Tuning a minibinder against a bacterial N-acetyltransferase

The target is an N-acetyltransferase from a Rhodospirillaceae bacterium.

Target sequence: MDDTTIRVINDDTVVIANDNTTIGYATFEKASGTLSYIFVNPAFRRRGYGARLLAASEKEAKKPLKPAEPISPLGRKFFSIIAKV

Starting binder sequence: NNLSPEEREEIAILIDLLAHMLENLRELDPEAAAEFAKEYIRAARAKDEEALRRLISEVKRTMRKYGPFGSP

Predicted starting complex, target first:
């Protein structure tokens, strides 16, 4: 049903979109291995798009990513669940 | 210059992505978002791919100050 695409922009940003809108995006820094920002549209939350954004960002960076500081309590919970190593 | 169908699709994606990034930034740093919005409007109207890509990088750097989830 969802015709979603994942694209890499500027080699430092991953976007997931459908025909109508941006579902979410993540920005990262390859050199430092840092996730700079992540957003999932509220209408699409808790459907795994955050994890997909992180995974695609790590694939592009070719390394694990750690969240940039400062980090919210929500962000800490997200990374504790998804980024278990 | 002349835009291929692929270039038009890319520009549309950049425009929509930037709209969301700027909306997110407005909640964190409304003054910076308003400043970026001026260039965003020009670049989007002109379908200026290079300017849109540059703007994504500048907004990214500004948003980084607020952490990955935009905590207050």

All structures and binding outcomes described here are computed predictions rather than measurements.

Design 1 makes the swaps L14P, L28F and Y66I in the starting binder, which is the initial working design. Predicted affinity is essentially unchanged. In the binder's first helix, L14 rests against target I9, whereas proline only grazes it. Positions 28 and 66 give up contacts that were already faint. Binder E9 loses its salt bridge to target R7, but binder I56 settles against target I9, perhaps in compensation. The swaps are not kept.

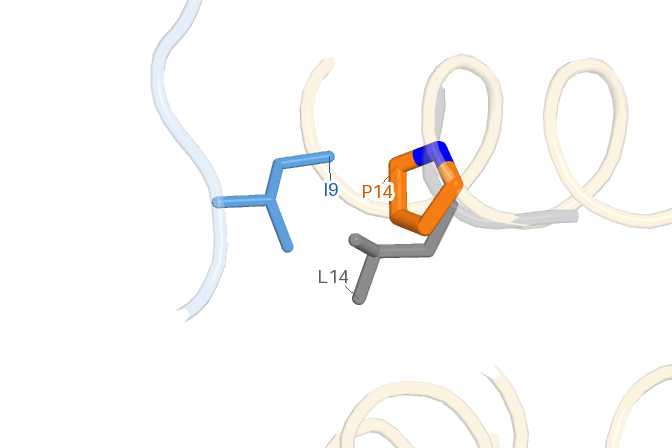
L14P beside target I9, with the old side chain in gray, the new one in orange and the target in blue. The close-ups each come from a single predicted structure, whose polar contacts are dashed; the text counts only contacts that most of the models share.

Design 2 combines L17P and I56Q, and computed binding goes down sharply. Binder L17 ordinarily lies against target V15 and Y25, while I56, in the third helix, skims target I9, N10 and T13. The altered binder cannot be placed reliably. Proline may disrupt the helix while removing a hydrophobic contact, although the polar glutamine could also contribute.

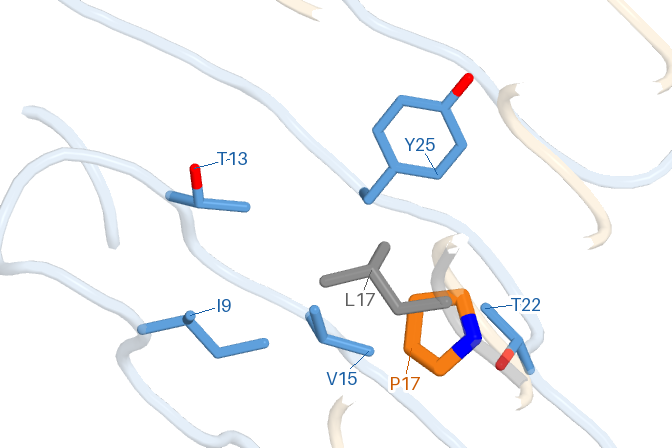
L17P among target I9, T13, V15, T22 and Y25.

With M21W and L28P, design 3 is a far poorer predicted binder. In the working design, first-helix residue M21 leans on target Y25, and binder L28 brushes target Y37. No dependable binding arrangement emerges after the swaps. Crowding by the large tryptophan and distortion of the helix by proline are both plausible causes.

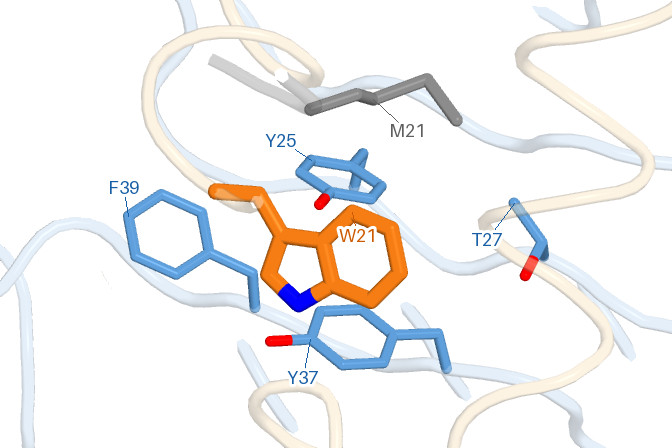
M21W, laid onto the earlier design's pose, near target Y25, T27, Y37 and F39.

Design 4 carries E10Y, I13Y, D16S and P68L, and comes out behind in the prediction. Binder Y10 trades a salt bridge with target R7 for contact with target I9, and S16 keeps the hydrogen bond to the side chain of target T22 but not to its backbone. Binder Y13 and the loop residue L68 both reach more of the target, though L68 lacks proline's backbone hydrogen bond to target I38. The added packing apparently does not repay the lost polar interactions.

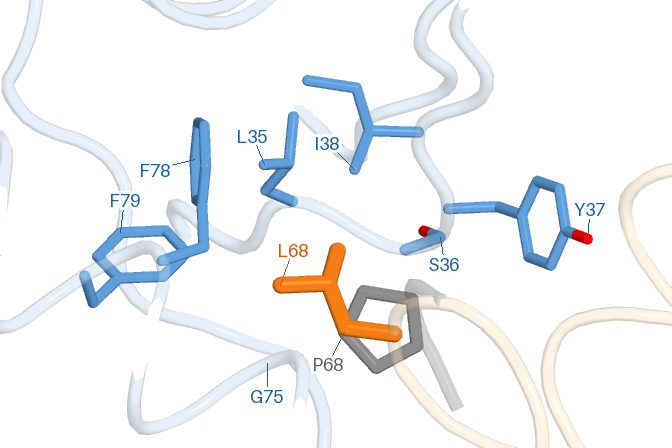
P68L with target L35, Y37, I38, G75 and F79.

In design 5, H20A and R53S are predicted to diminish binding greatly. Binder H20 hydrogen-bonds to target T21 and rests on T22, while R53, in the third helix, bonds to and lies against target N10. The variant's position on the target is uncertain. Shortening both side chains may remove support from two helices at once.

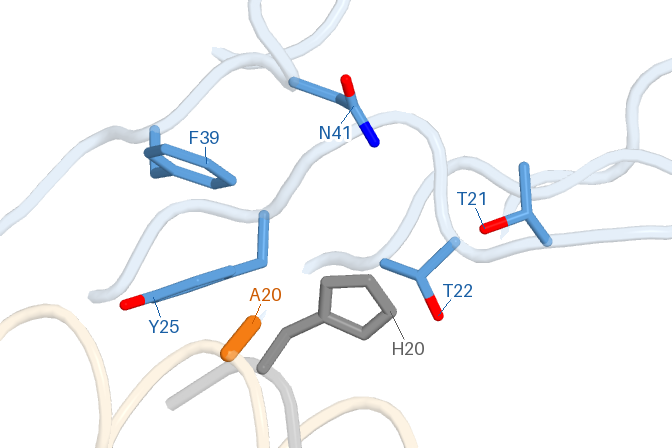
H20A near target T21, T22, Y25 and F39.

Design 6 introduces D16Y, N24Y and G67Y, and predicted affinity decreases steeply. Before the swaps, binder D16 hydrogen-bonds to target T22, binder N24 does so to target Y25, and the loop residue G67 sits lightly by target S36, Y37 and P70. Afterward there is no trustworthy placement. One or more of these sites may lack room for an aromatic ring.

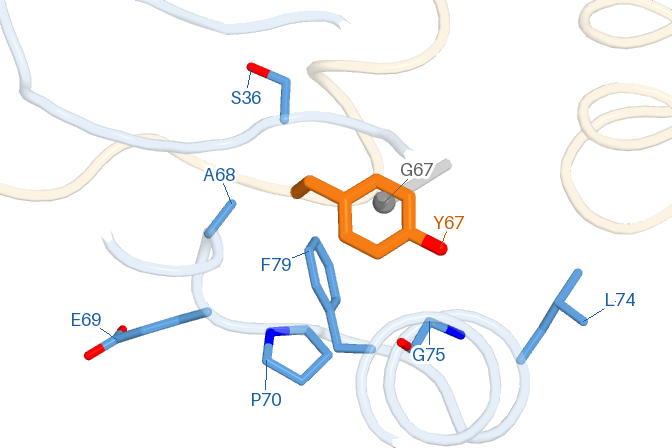
G67Y with target S36, A68, E69 and P70.

Design 7, with H20L and M21L, falls far behind in the prediction. The original residues meet target T21, T22 and Y25, but the new complex is too uncertain to read. Leucine suits a helix, so the trouble may lie in its branched shape or its inability to replace the histidine's hydrogen bond.

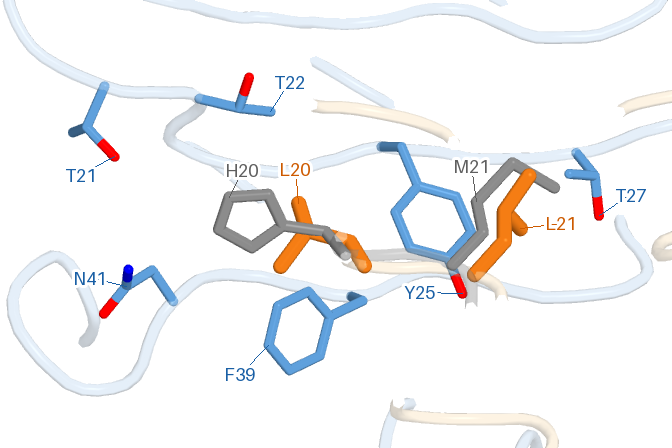
H20L and M21L near target T21, T22, Y25 and F39.

Design 8 pairs I13M with M63Q, and computed binding holds about level. Binder residue 13 shifts its contact from target R7 to I9. In the third helix, Q63 lies against target Y37 as methionine does and adds a hydrogen bond to target Y25. Both sites seem to tolerate a flexible side chain of similar size, and the working design stays as it is.

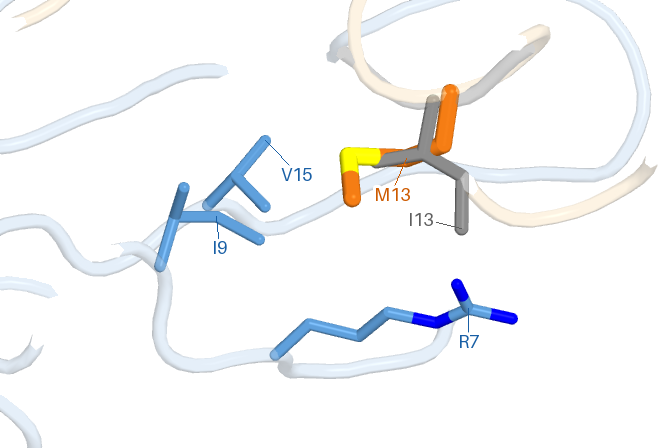
I13M beside target R7, I9 and V15.

N24S and P68I make design 9 a poorer predicted binder. Binder S24 retains the hydrogen bond to target Y25 but no longer reaches target F39. Binder I68 touches target Y37, giving up proline's contacts with target P67 and A68 and its backbone bond to I38. As in design 4, losing the rigid proline may unsettle the loop, though neither design isolates that swap.

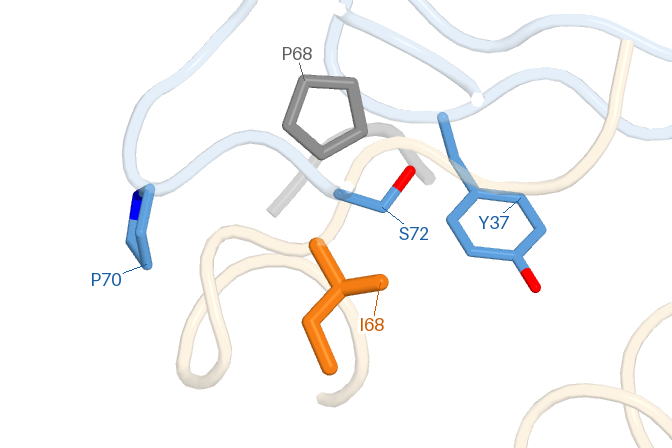
P68I near target Y37, P70 and S72, with the old binder laid onto the new pose.

Design 10 contains E9D and R64F and roughly ties the working design in the prediction. The shorter binder D9 loses the salt bridge to target R7. Binder F64, in the third helix, loses the one to target E29 and rests on target S36 and A68. Neither salt bridge appears essential here, but the swaps are not carried forward.

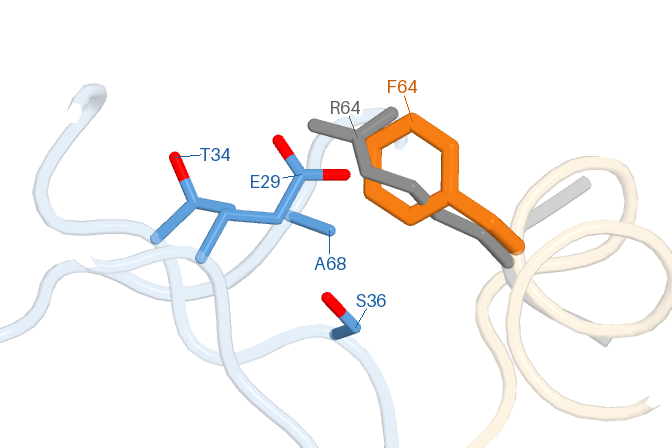
R64F with target E29, T34, S36 and A68.

For design 11, the swaps are I13L and N24L, and computed binding goes down by a wide margin. Binder I13 normally contacts target R7, while N24 hydrogen-bonds to target Y25 and nestles against target Y37 and F39. The variant finds no convincing placement. Leucine's side chain cannot make that bond, which serine preserves in the milder setback of design 9, so position 24 may need a polar group.

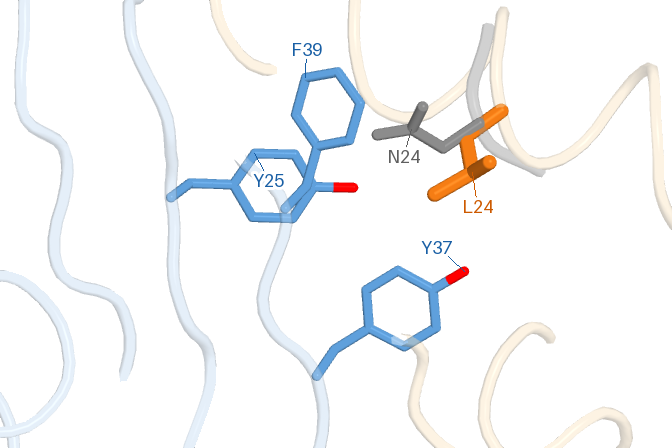
N24L among target Y25, Y37 and F39.

Design 12 introduces K60R and G70Q, and predicted affinity increases. In the third helix, R60 does what lysine does: it lies against target D12 and T27, forms a salt bridge with D12 and hydrogen-bonds to the backbone of target F28. Binder Q70, in the C-terminal strand, only grazes target Y37, as glycine does. Arginine's broad charged group may fit better, but the contacts do not explain the gain. This becomes the working design.

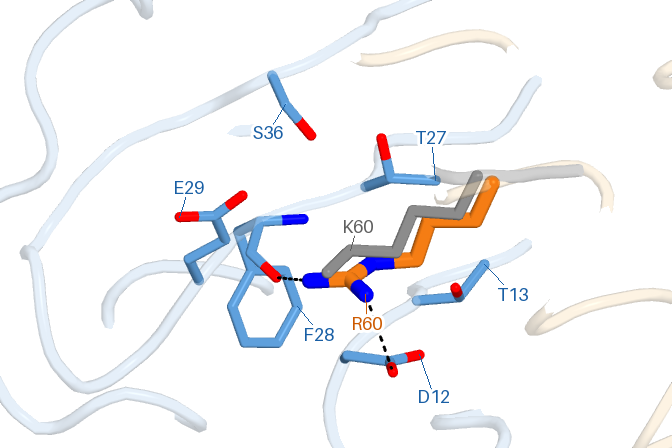
K60R with target D12, T27 and F28.

Design 13 makes D16G, H20M and the reversal Q70G, and comes out ahead in the prediction. Where histidine meets target T22 and F39, binder M20 also stretches along target I23, G24 and Y25. A flexible, unbranched hydrophobic chain may follow this strand better than the alanine or leucine tried earlier. Binder G16 loses aspartate's side-chain contacts but bonds to target T22 through its backbone, and binder L17 now reaches target I9 and T13, suggesting a more snugly seated helix. Position 70 remains marginal. All three swaps enter the working design.

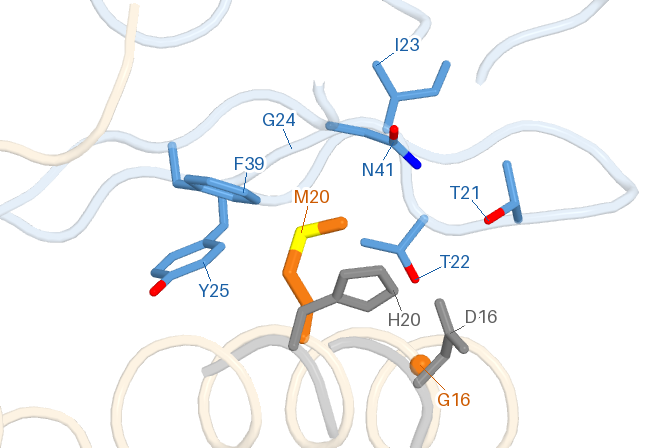
H20M and D16G along target T22, I23, G24, Y25 and F39.

In design 14, E9K, I56V, G70Q and S71E are together predicted to boost binding. Binder S71 has no stable contact, but E71 pairs its backbone with target I38 and V40, rests on target F39 and L74, and forms a salt bridge with target R45. Binder Q70 now tucks against target I38, I71 and G75 and hydrogen-bonds to target A68 and S72, while binder F69 gains backbone bonds to target S36 and I38. The tail thus appears to extend the target's sheet. Since Q70 makes little contact in design 12, its new role may depend on E71.

Elsewhere, binder V56 sits more firmly on target I9 and T13 than isoleucine does. Binder K9 exchanges the salt bridge with target R7 for a hydrogen bond to target T5, leaving two positive charges close together. No single swap can be credited, and all four join the working design.

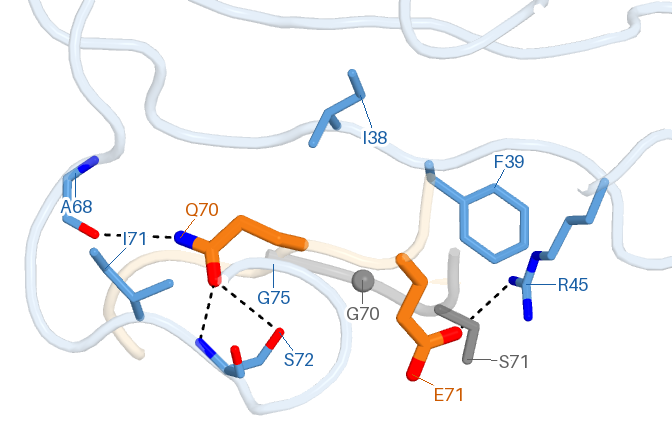
G70Q and S71E with target I38, F39, R45, A68 and S72.

Design 15 applies I13K, S57A, R64N and E71M, and is a poorer predicted binder. Binder M71 keeps the backbone pairing but cannot form the salt bridge to target R45, and N64 loses the one to target E29. Binder K13 brings another positive charge beside target R7, while position 57 stays peripheral. Given that design 10 tolerates losing R64, the charge changes at 13 and 71 are the likelier causes.

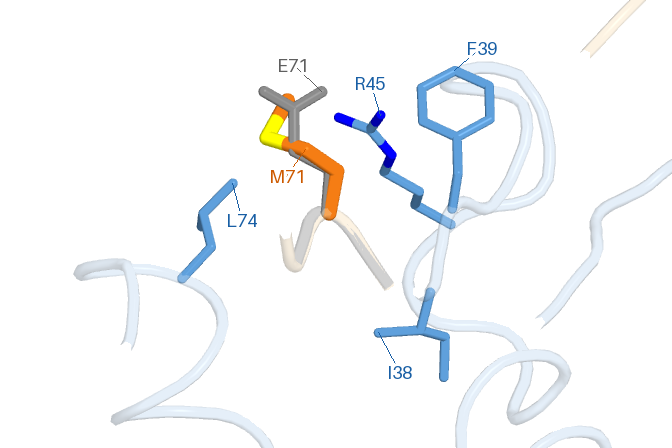
E71M beside target I38, F39, R45 and L74.

Design 16 brings in N24D, M63I and E71D, and predicted affinity decreases. Binder D24 still hydrogen-bonds to target Y25 and adds a bond to target Y37, which binder I63 continues to touch. Binder D71, however, loses all of glutamate's lasting contacts, and Q70 loses a hydrogen bond to target S72. Charge alone seems insufficient at 71, where aspartate may be too short to reach target R45 with the strand in place.

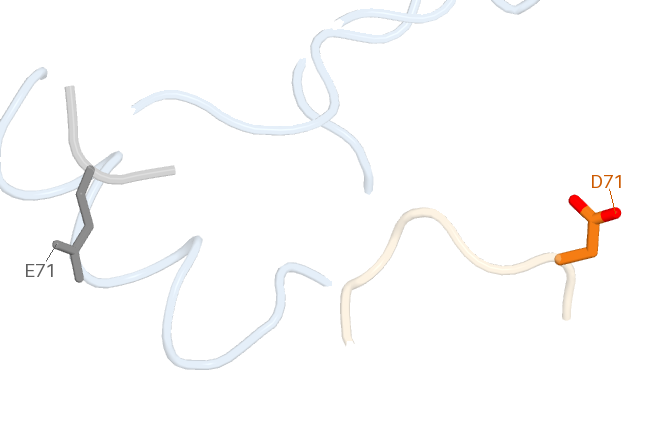
E71D, with the old binder laid onto the new pose.

With R60I and E71S in design 17, computed binding goes down. Binder I60 retains contact with target T27 but forfeits the salt bridge to target D12 and the hydrogen bond to F28. Binder S71 only skims the target, and its neighbors loosen too, with F69 losing its backbone bond to target I38. Both sites appear to favor long, charged side chains, though their shares of the loss cannot be separated.

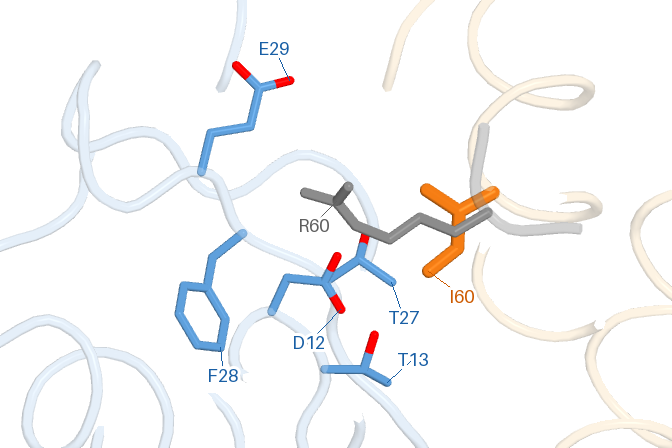
R60I near target D12, T27 and F28.

Design 18 combines M20H, M21F and L28T, and comes out far behind in the prediction. Binder H20 hydrogen-bonds to the backbone of target T22 but lacks methionine's reach across target I23, G24 and Y25. Binder F21 still meets target Y25, and T28 loses a faint contact with target Y37. Farther away, binder V56 parts from target I9, and binder E71 from target F39. Histidine is workable in earlier designs, so the bulkier F21 may share responsibility by shifting the helix.

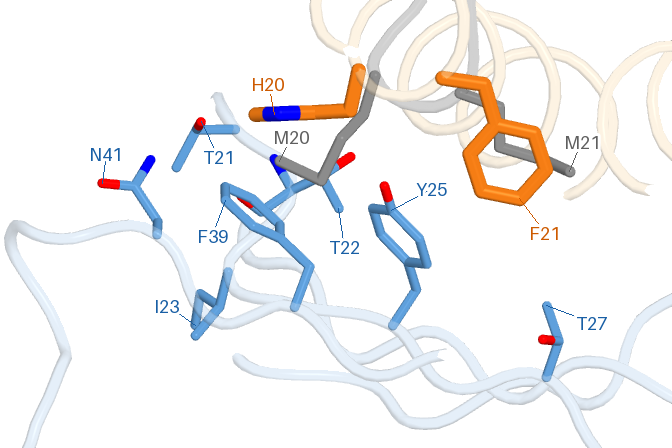
M20H and M21F with target T22, I23, Y25 and F39.

The best design overall is design 14, a far better predicted binder than the start, with a confidently modelled interface. It carries E9K, D16G, H20M, I56V, K60R, G70Q and S71E.

Final binder sequence: NNLSPEERKEIAILIGLLAMMLENLRELDPEAAAEFAKEYIRAARAKDEEALRRLVSEVRRTMRKYGPFQEP

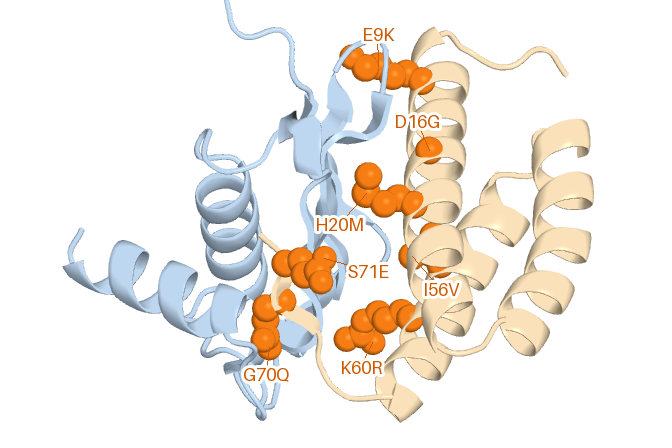
The final complex, with the target in pale blue, the binder in pale orange and side chains that differ from the start as orange spheres.

Against this target, the predictions favor a binder that covers the exposed strands with hydrophobic side chains: L17 and V56 over target I9 and T13, and flexible methionines at 20 and 21 around target Y25. Around that patch they favor glycine at 16 alongside M20, a compact hydrogen-bonding asparagine at 24, and a long positive residue at 60 facing target D12. In the binder's tail, they favor P68 followed by a strand that pairs with target S36, I38 and V40, with glutamine at 70 bonding to target S72 and glutamate at 71 reaching target R45.

Binder positions 9, 63 and 64 appear more forgiving. Although the swaps are only ever tested in groups, the predictions argue against proline at 17 or 28, aromatic rings at 21, alanine or leucine at 20, leucine or tyrosine at 24, replacing P68, and shortening or neutralizing the side chains at 60 and 71.